# Editing a minibinder against glutaredoxin

Target, glutaredoxin: MEKKKNNNIIVYSKNNCGYCDKAKALLKGLGLSFEVKKMEEFESVDAMIEDIGKKVRSMPQIKIDGELVGGYNQLVEYYNKLGKVDFKGTIRNE

Starting binder: EERLLRRLQRIVRRALRRGGPEAAMQAAKRFMQRNPNVSKRTHRRFYRFMKRILGANELNKLFFGAAGAKGKSEDQLIDMMMFMLSSP

Modelled complex:
């Protein structure tokens, strides 16, 4: 039986967004699969907020297994608590 | 709100002359962060101002990327631009 290690990760993103790029780079560096949902591909900003499930004022926003983690800083904190990154978001090679 | 819009337009025009479209966008971001309770009517007026001074192609590249404006109504583009300007 193969173990599947992927969480269901969704990154809500937009064009011209540095922290969106940092969030994606962090997840890629950790070897994690994720789906990107871009603001520009939703019918409206309101449709995106409905899909996120909570009113937000910034990008990125990351959901893991249906739970909103928050933005980039919250994503770093999430994986820091799991021992995967330091508080700056640097990936631990252990 | 009429005075707020005129001030924003003046600030953006100055930034555009001095530093180009990216400087104009950054000036608009700073202004909007200081003035978060601006009406949708004022947002529409500001969007149309930006479209006039930059042209549609440059505005779209600056705020939405090359394909990001495709298939969107003016109201959708206004909402997207304002969301971007309110973001850090």
């Amino acid at each position: 039986m193969e173990k599947k290690k992927n969480n269901n990760i969704i990154v809500y993103s937009k064009n011209n967004c540095g922290y969106c790029d940092k969030a994606k780079a962090l997840l890629k560096g950790l070897g994690l699969s994720f789906e990107v949902k871009k603001m520009e591909e939703f019918e409206s900003v309101d449709a995106m907020i409905e899909d996120i499930g909570k009113k937000v004022r910034s990008m990125p926003q990351i959901k893991i297994d249906g739970e909103l983690v928050g933005g980039y800083n919250q994503l770093v904190e999430y994986y820091n608590k799991l021992g995967k990154v330091d508080f700056k978001g640097t990936i631990r090679n252990e | 709100e009429e005075r707020l819009l005129r001030r924003l337009q003046r600030i953006v025009r100055r930034a555009l002359r001095r530093g180009g479209p990216e400087a104009a966008m950054q000036a608009a971001k700073r202004f909007m962060q200081r003035n978060p309770n601006v009406s949708k009517r004022t947002h529409r007026r500001f969007y149309r101002f930006m479209k006039r001074i930059l042209g549609a192609n440059e505005l779209n590249k600056l705020f939405f990327g090359a394909a990001g404006a495709k298939g969107k109504s003016e109201d959708q583009l206004i909402d997207m631009m304002m969301f971007m300007l309110s973001s850090p």

All structures and binding outcomes here are computed predictions, not experimental measurements.

## Binder helices 4 and 5 and their loops

Problem 1. How do Gly68Lys, Met80Tyr and Pro88Leu together compare with the starting binder?

Solution. Binding is likely impaired. Neither design has a reliable placement on the target, so contacts cannot say why. The starting binder remains the template, the best design so far and the base for the next trial.

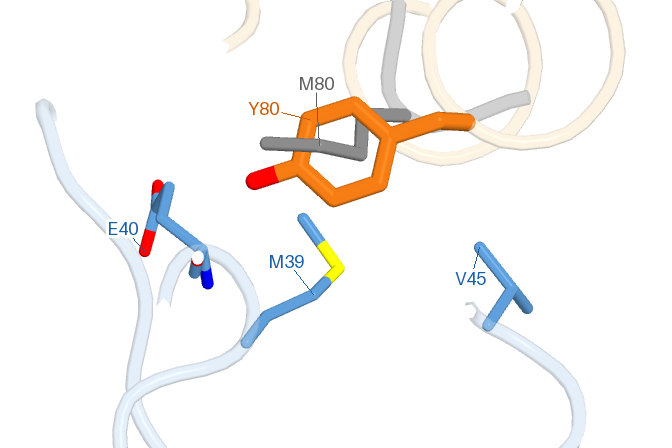
Met80Tyr with target Met39, Glu40 and Val45 (old side chain gray, new orange, target blue). Each close-up shows one of several predicted models, with close polar atoms joined by dashes; only those that persist from model to model count as bonds in the text.

Problem 2. How would you rate Phe64His, Lys72Phe and Pro88His together?

Solution. Harmful, most likely. These edits in helix 4 and two loops leave the binding position unresolved, again with no contacts to interpret.

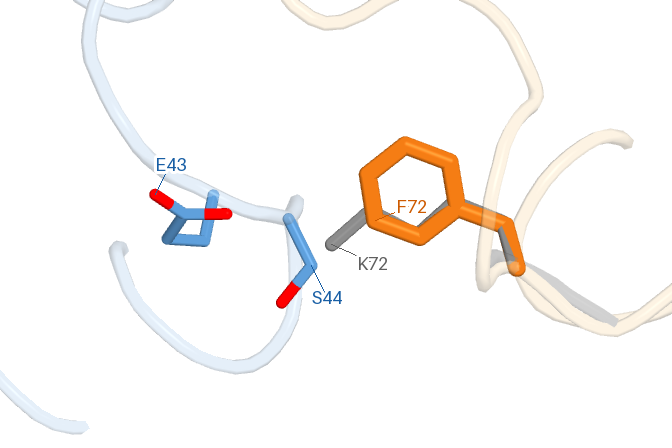
Lys72Phe with target Glu43 and Ser44, the old binder overlaid on the new pose.

Problem 3. Do Lys61Arg, Gln76Lys and Phe83Ile weaken or strengthen binding?

Solution. They strengthen predicted binding and give the new template. A defined interface appears along helix 5: Lys76 pairs its positive charge with target Glu43 and rests against Ser44, while Ile83 nestles among target Met39, Val45, Arg57 and Ser58. Binder Arg61 makes no consistent contact. Charge pairing and nonpolar packing plausibly help, but this trial isolates neither.

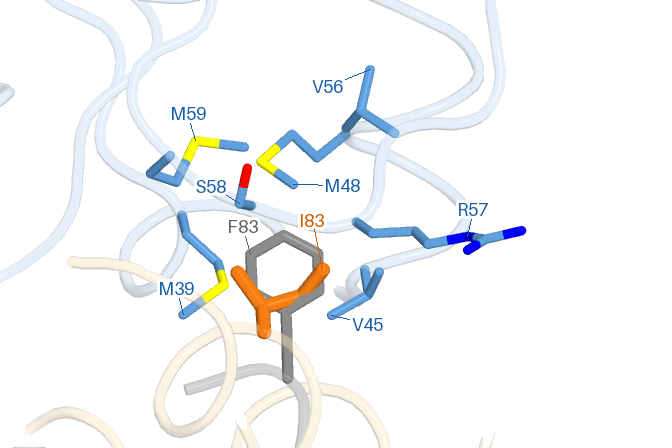
Phe83Ile with target Met39, Val45, Arg57 and Ser58.

Problem 4. Would Ile83Gln make the binder better?

Solution. Probably not; it looks far worse. The binder no longer docks reliably. Glutamine's polar amide presumably suits the greasy side chains of target Met39 and Val45 poorly.

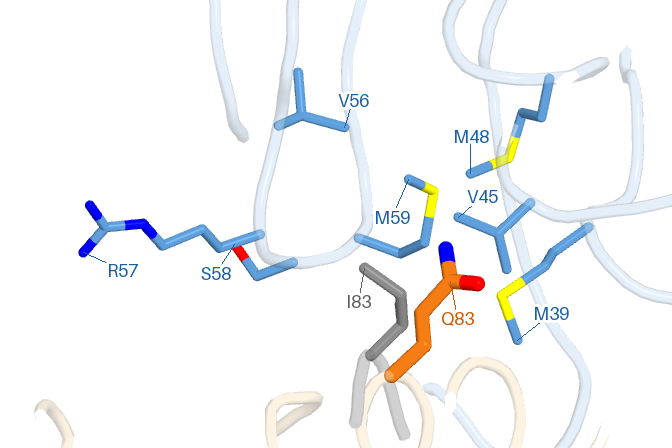
Ile83Gln overlaid on the earlier pose, with target Met39 and Val45.

Problem 5. Consider Met80Leu with Ile83Phe. Do they raise, lower or preserve binding?

Solution. They sharply lower predicted binding. In the template, Met80 lies against target Met39, Glu40 and Val45, one helical turn from binder Ile83. Reshaping both side chains leaves no clear binding mode, and either could be responsible.

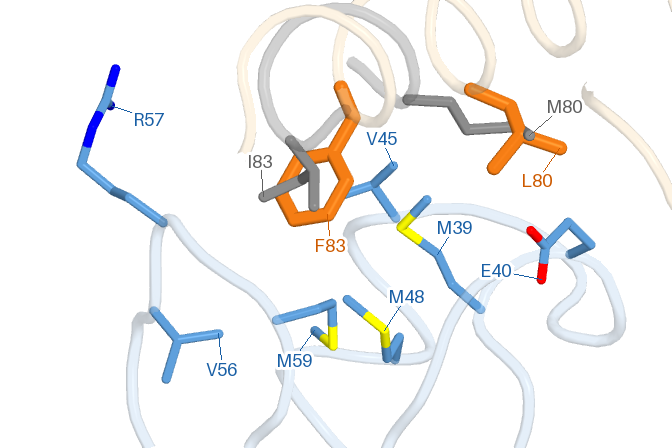
Met80Leu and Ile83Phe with target Met39, Glu40 and Val45.

## Around target Asn15, Glu40 and Glu43

Problem 6. What is the expected outcome of Phe64Asp relative to the template?

Solution. Binding is likely much impaired, and placement becomes uncertain. Binder Phe64 hydrogen-bonds to target Asn15 through its backbone, which aspartate also has, so that contact does not explain the loss.

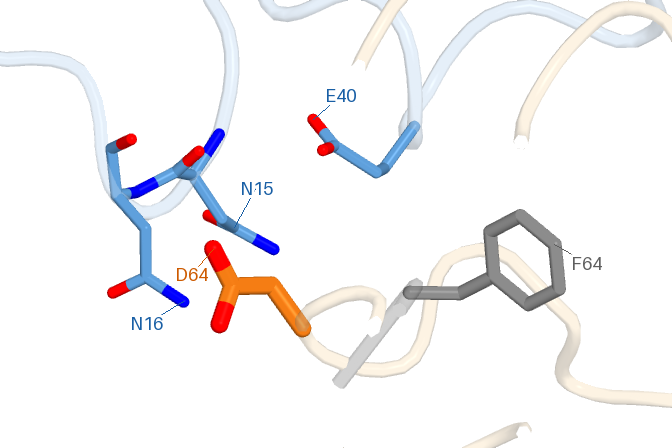
Phe64Asp overlaid on the earlier pose, with target Asn15, Asn16 and Glu40.

Problem 7. How does Lys72Leu with Lys76Leu rate?

Solution. Very harmful, most likely. In the template, Lys72 hydrogen-bonds to the backbone of target Glu40, and Lys76 forms the salt bridge to target Glu43. Leucine's side chain can do neither job, which may be why the variant finds no settled position.

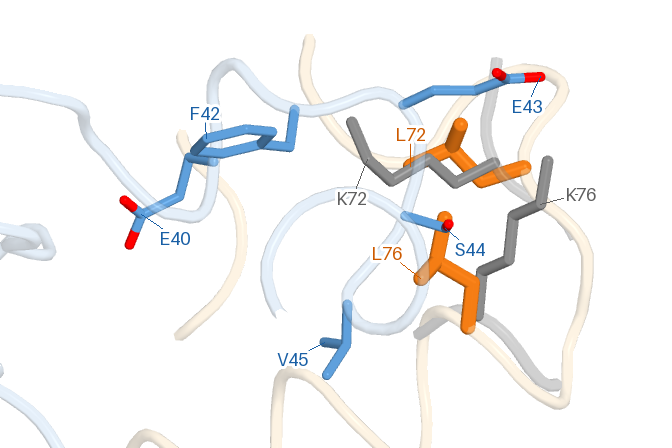
Lys72Leu and Lys76Leu overlaid on the earlier pose, with target Glu40 and Glu43.

## Helix 5 and the surrounding scaffold

Problem 8. Does Ile83Leu weaken or strengthen binding?

Solution. It greatly weakens modelled binding, with no dependable fit remaining against target Met39 and Val45. Leucine matches isoleucine in size and greasiness but branches one carbon farther from the backbone, so this site appears to select for shape.

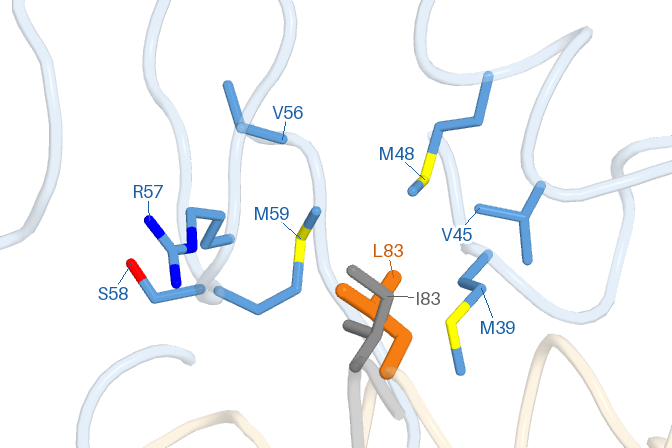
Ile83Leu with target Met39, Val45, Arg57 and Ser58.

Problem 9. Would Met32Leu with Ser86Gln improve the binder?

Solution. Probably not; it looks far worse. Binder Met32, in helix 2, has no lasting target contact, and Ser86 only grazes target Arg57 and Ser58. Such sparse contacts do not explain why reliable docking disappears.

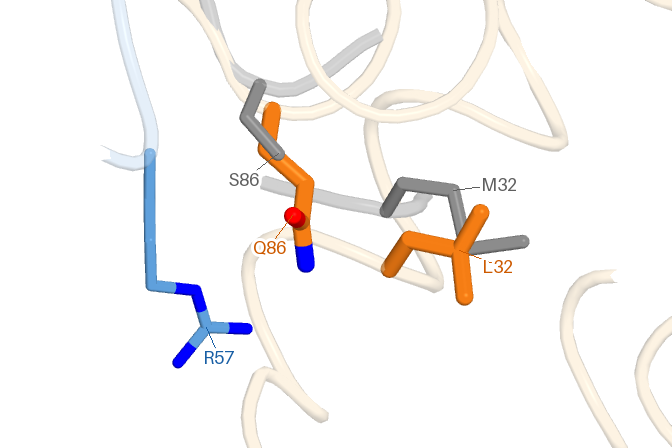
Ser86Gln and Met32Leu with target Arg57.

Problem 10. Consider Tyr47Phe, Ala56Pro and Ile83Phe. Does binding rise, fall or hold?

Solution. It is predicted to fall steeply, leaving no defined interface. Of the three original residues, only Ile83 steadily engages the target. Replacing it may spoil the packing, though proline could also disturb helix 4.

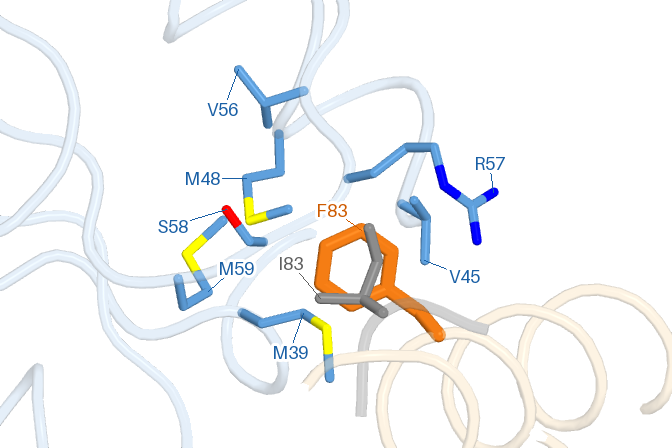
Ile83Phe with target Met39, Val45 and Met59.

Problem 11. How should Gly68Ala, Met81Phe and Ile83Phe compare with the template?

Solution. Binding is likely much impaired, with placement unresolved. In the template, Gly68 only brushes target Glu40, and Met81 has no regular target partner. The recurring loss of Ile83 is the natural suspect, although it is not isolated here.

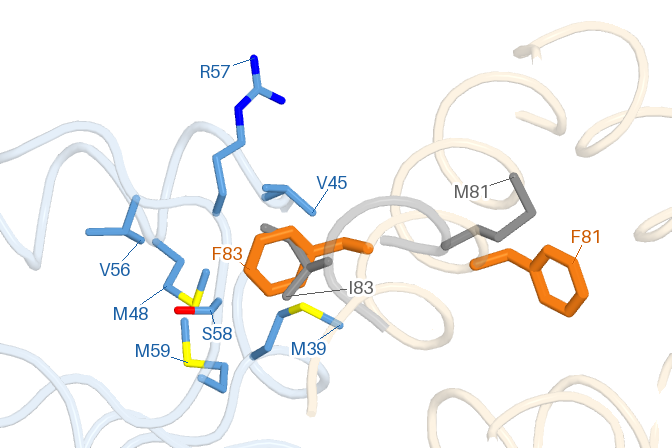
Ile83Phe and Met81Phe with target Met39, Val45 and Arg57.

Problem 12. How would you rate Phe64Tyr?

Solution. Very harmful, most likely. One added hydroxyl leaves the complex ill-defined, which the template's backbone bond to target Asn15 cannot explain. Since aspartate also fares badly, binder position 64 may need a wholly nonpolar side chain.

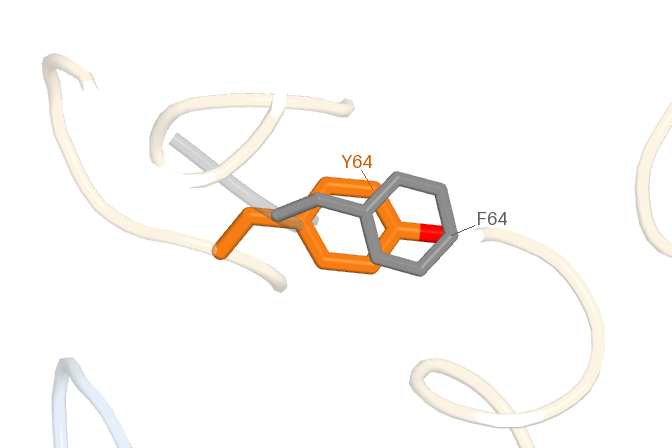
Phe64Tyr, with no target residue near enough to draw.

Problem 13. Do Asp79Ile and Met80Gln weaken or strengthen binding?

Solution. They are expected to weaken it severely. Both original residues lean on target Val45, and the variant has no trustworthy placement. Glutamine may be too polar for this patch, or isoleucine may crowd it.

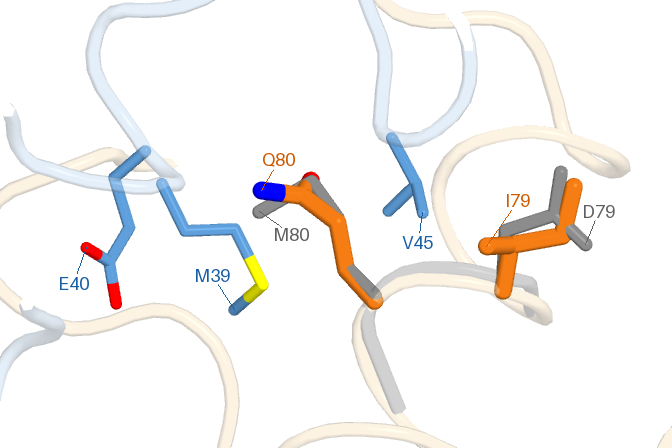
Asp79Ile and Met80Gln overlaid on the earlier pose, with target Met39, Glu40 and Val45.

Problem 14. Would Val38Ala with Phe49Trp make the binder better?

Solution. Probably, yes, and both edits enter the template. Neither position 38, in a loop, nor 49, in helix 3, holds a target contact before or after. Elsewhere, binder Lys76 gains a hydrogen bond to the backbone of target Glu43, suggesting an indirect effect through the binder's fold.

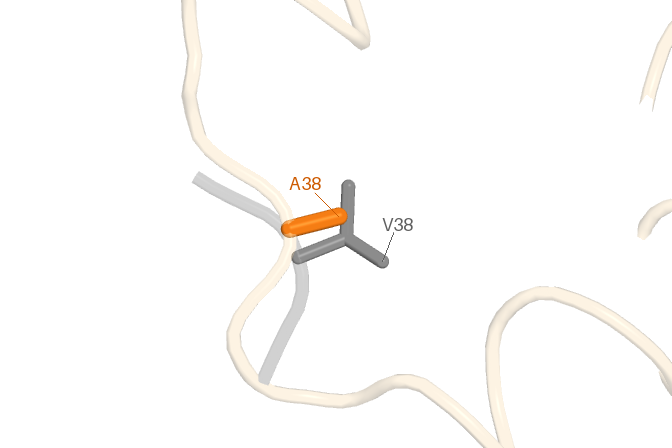
Val38Ala, with no target residue near enough to draw.

## Around target Val45 and Arg57 to Met59

Problem 15. Consider Asp79Met with Ile83Ala. Do they raise, lower or preserve binding?

Solution. They greatly lower computed binding, and docking becomes unreliable. Both original side chains touch target Val45. Alanine is probably too small to fill isoleucine's place, though methionine may share the blame.

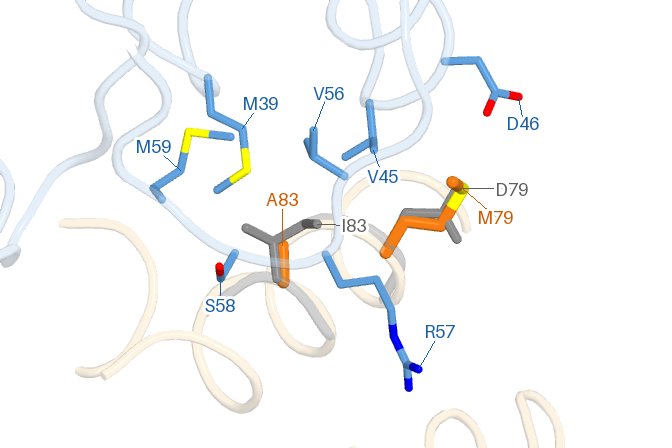
Ile83Ala and Asp79Met overlaid on the earlier pose, with target Met39, Val45 and Asp46.

Problem 16. What should we expect from Phe63Val, Ile83Leu and Ser86Asn?

Solution. Binding is likely much impaired, with no clear arrangement on the target. Binder Phe63 and Ser86 offer little direct contact to lose. Ile83Leu is damaging alone in trial 8 and could suffice here.

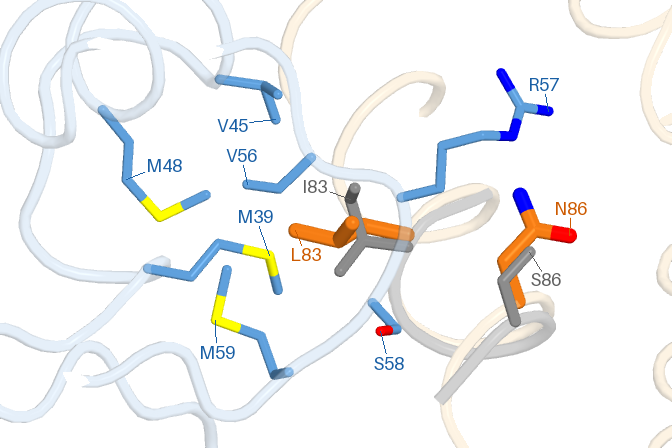
Ile83Leu and Ser86Asn with target Val45, Arg57 and Ser58.

Problem 17. How does Ser86Gln rate on its own?

Solution. Highly beneficial, most likely, and it joins the template. Like serine, glutamine only skims target Arg57 and Ser58, and binder Pro36 even loses a backbone hydrogen bond to that arginine. Contacts therefore do not explain the gain, though glutamine's greater preference for helices might contribute. Trial 9's opposite result may reflect Met32Leu or the earlier template.

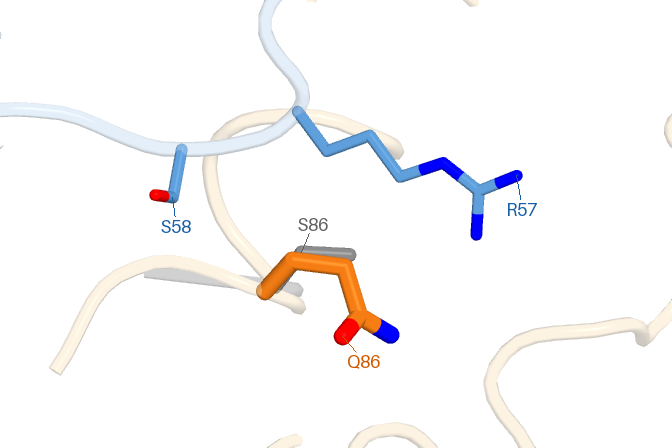
Ser86Gln with target Arg57 and Ser58.

Problem 18. Do His43Trp, Arg61Lys and Ile83Phe weaken or strengthen binding?

Solution. They greatly weaken predicted binding. Phe83 keeps isoleucine's target partners, now including Met59, and adds Met48 and Val56. However, binder Asp79 loses target Val45, binder Ser87 loses its packing and hydrogen bond with target Met59, and binder position 61 loses its backbone bond to target Asn16. Position 43 stays unengaged. The bulky ring may displace its neighbors, although the edits are not separated: one residue can gain contacts while the interface suffers.

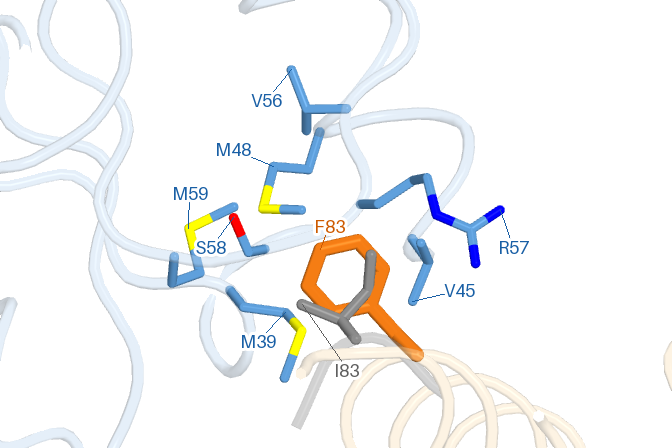
Ile83Phe with target Val45, Met48, Val56 and Met59.

Problem 19. Would Lys72Thr, Met82Ser and Ile83Leu improve the binder?

Solution. Probably not; it looks far worse and lacks a convincing placement. Threonine may be too short to replace lysine's bonds to the backbone of target Glu40 and Phe42. Binder Met82 only grazes target Arg57, while Ile83Leu is already suspect.

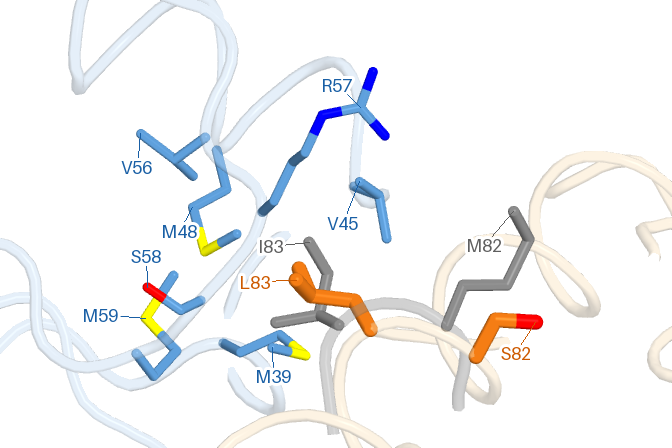
Ile83Leu and Met82Ser with target Met39, Val45 and Arg57.

## The whole interface

The best design comes from trial 17 and is predicted to bind far better than the start, through a confidently modelled interface. It carries Val38Ala, Phe49Trp, Lys61Arg, Gln76Lys, Phe83Ile and Ser86Gln.

Final binder: EERLLRRLQRIVRRALRRGGPEAAMQAAKRFMQRNPNASKRTHRRFYRWMKRILGANELNRLFFGAAGAKGKSEDKLIDMMMIMLQSP

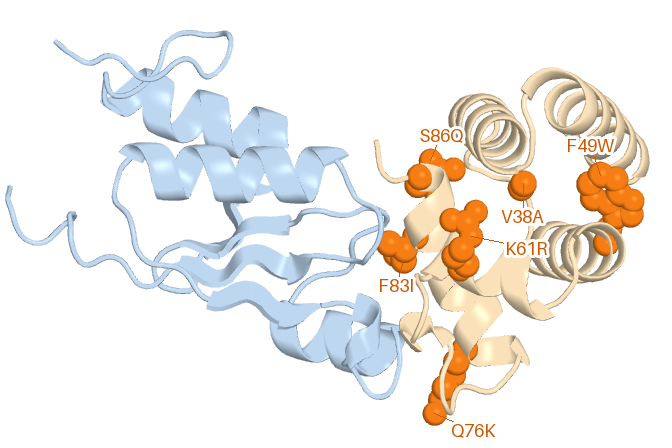
The final complex, target pale blue and binder pale orange, with changed side chains as orange spheres.

What does this target want? The predictions favor a helix presenting nonpolar Ile83 and Met80 to target Met39 and Val45, with binder Asp79 alongside. They also favor long, positive side chains nearby: Lys76 for target Glu43, and Lys72 for the backbone of target Glu40 and Phe42. Among these binder positions, only 83 is tested alone.

Binder residues 61, 62 and 64 add backbone hydrogen bonds to target Asn15 and Asn16, while binder Met84, Ser87 and Pro88 meet target Lys14, Met59 and Tyr19, respectively. The predictions also favor binder Gln86 and the Ala38–Trp49 pair, despite their scant target contact.

They argue against glutamine or even leucine at 83, and against aspartate or tyrosine at 64. Less certainly, because the edits come in groups, they discourage alanine or phenylalanine at 83 and replacing Met80, Lys72 or Lys76.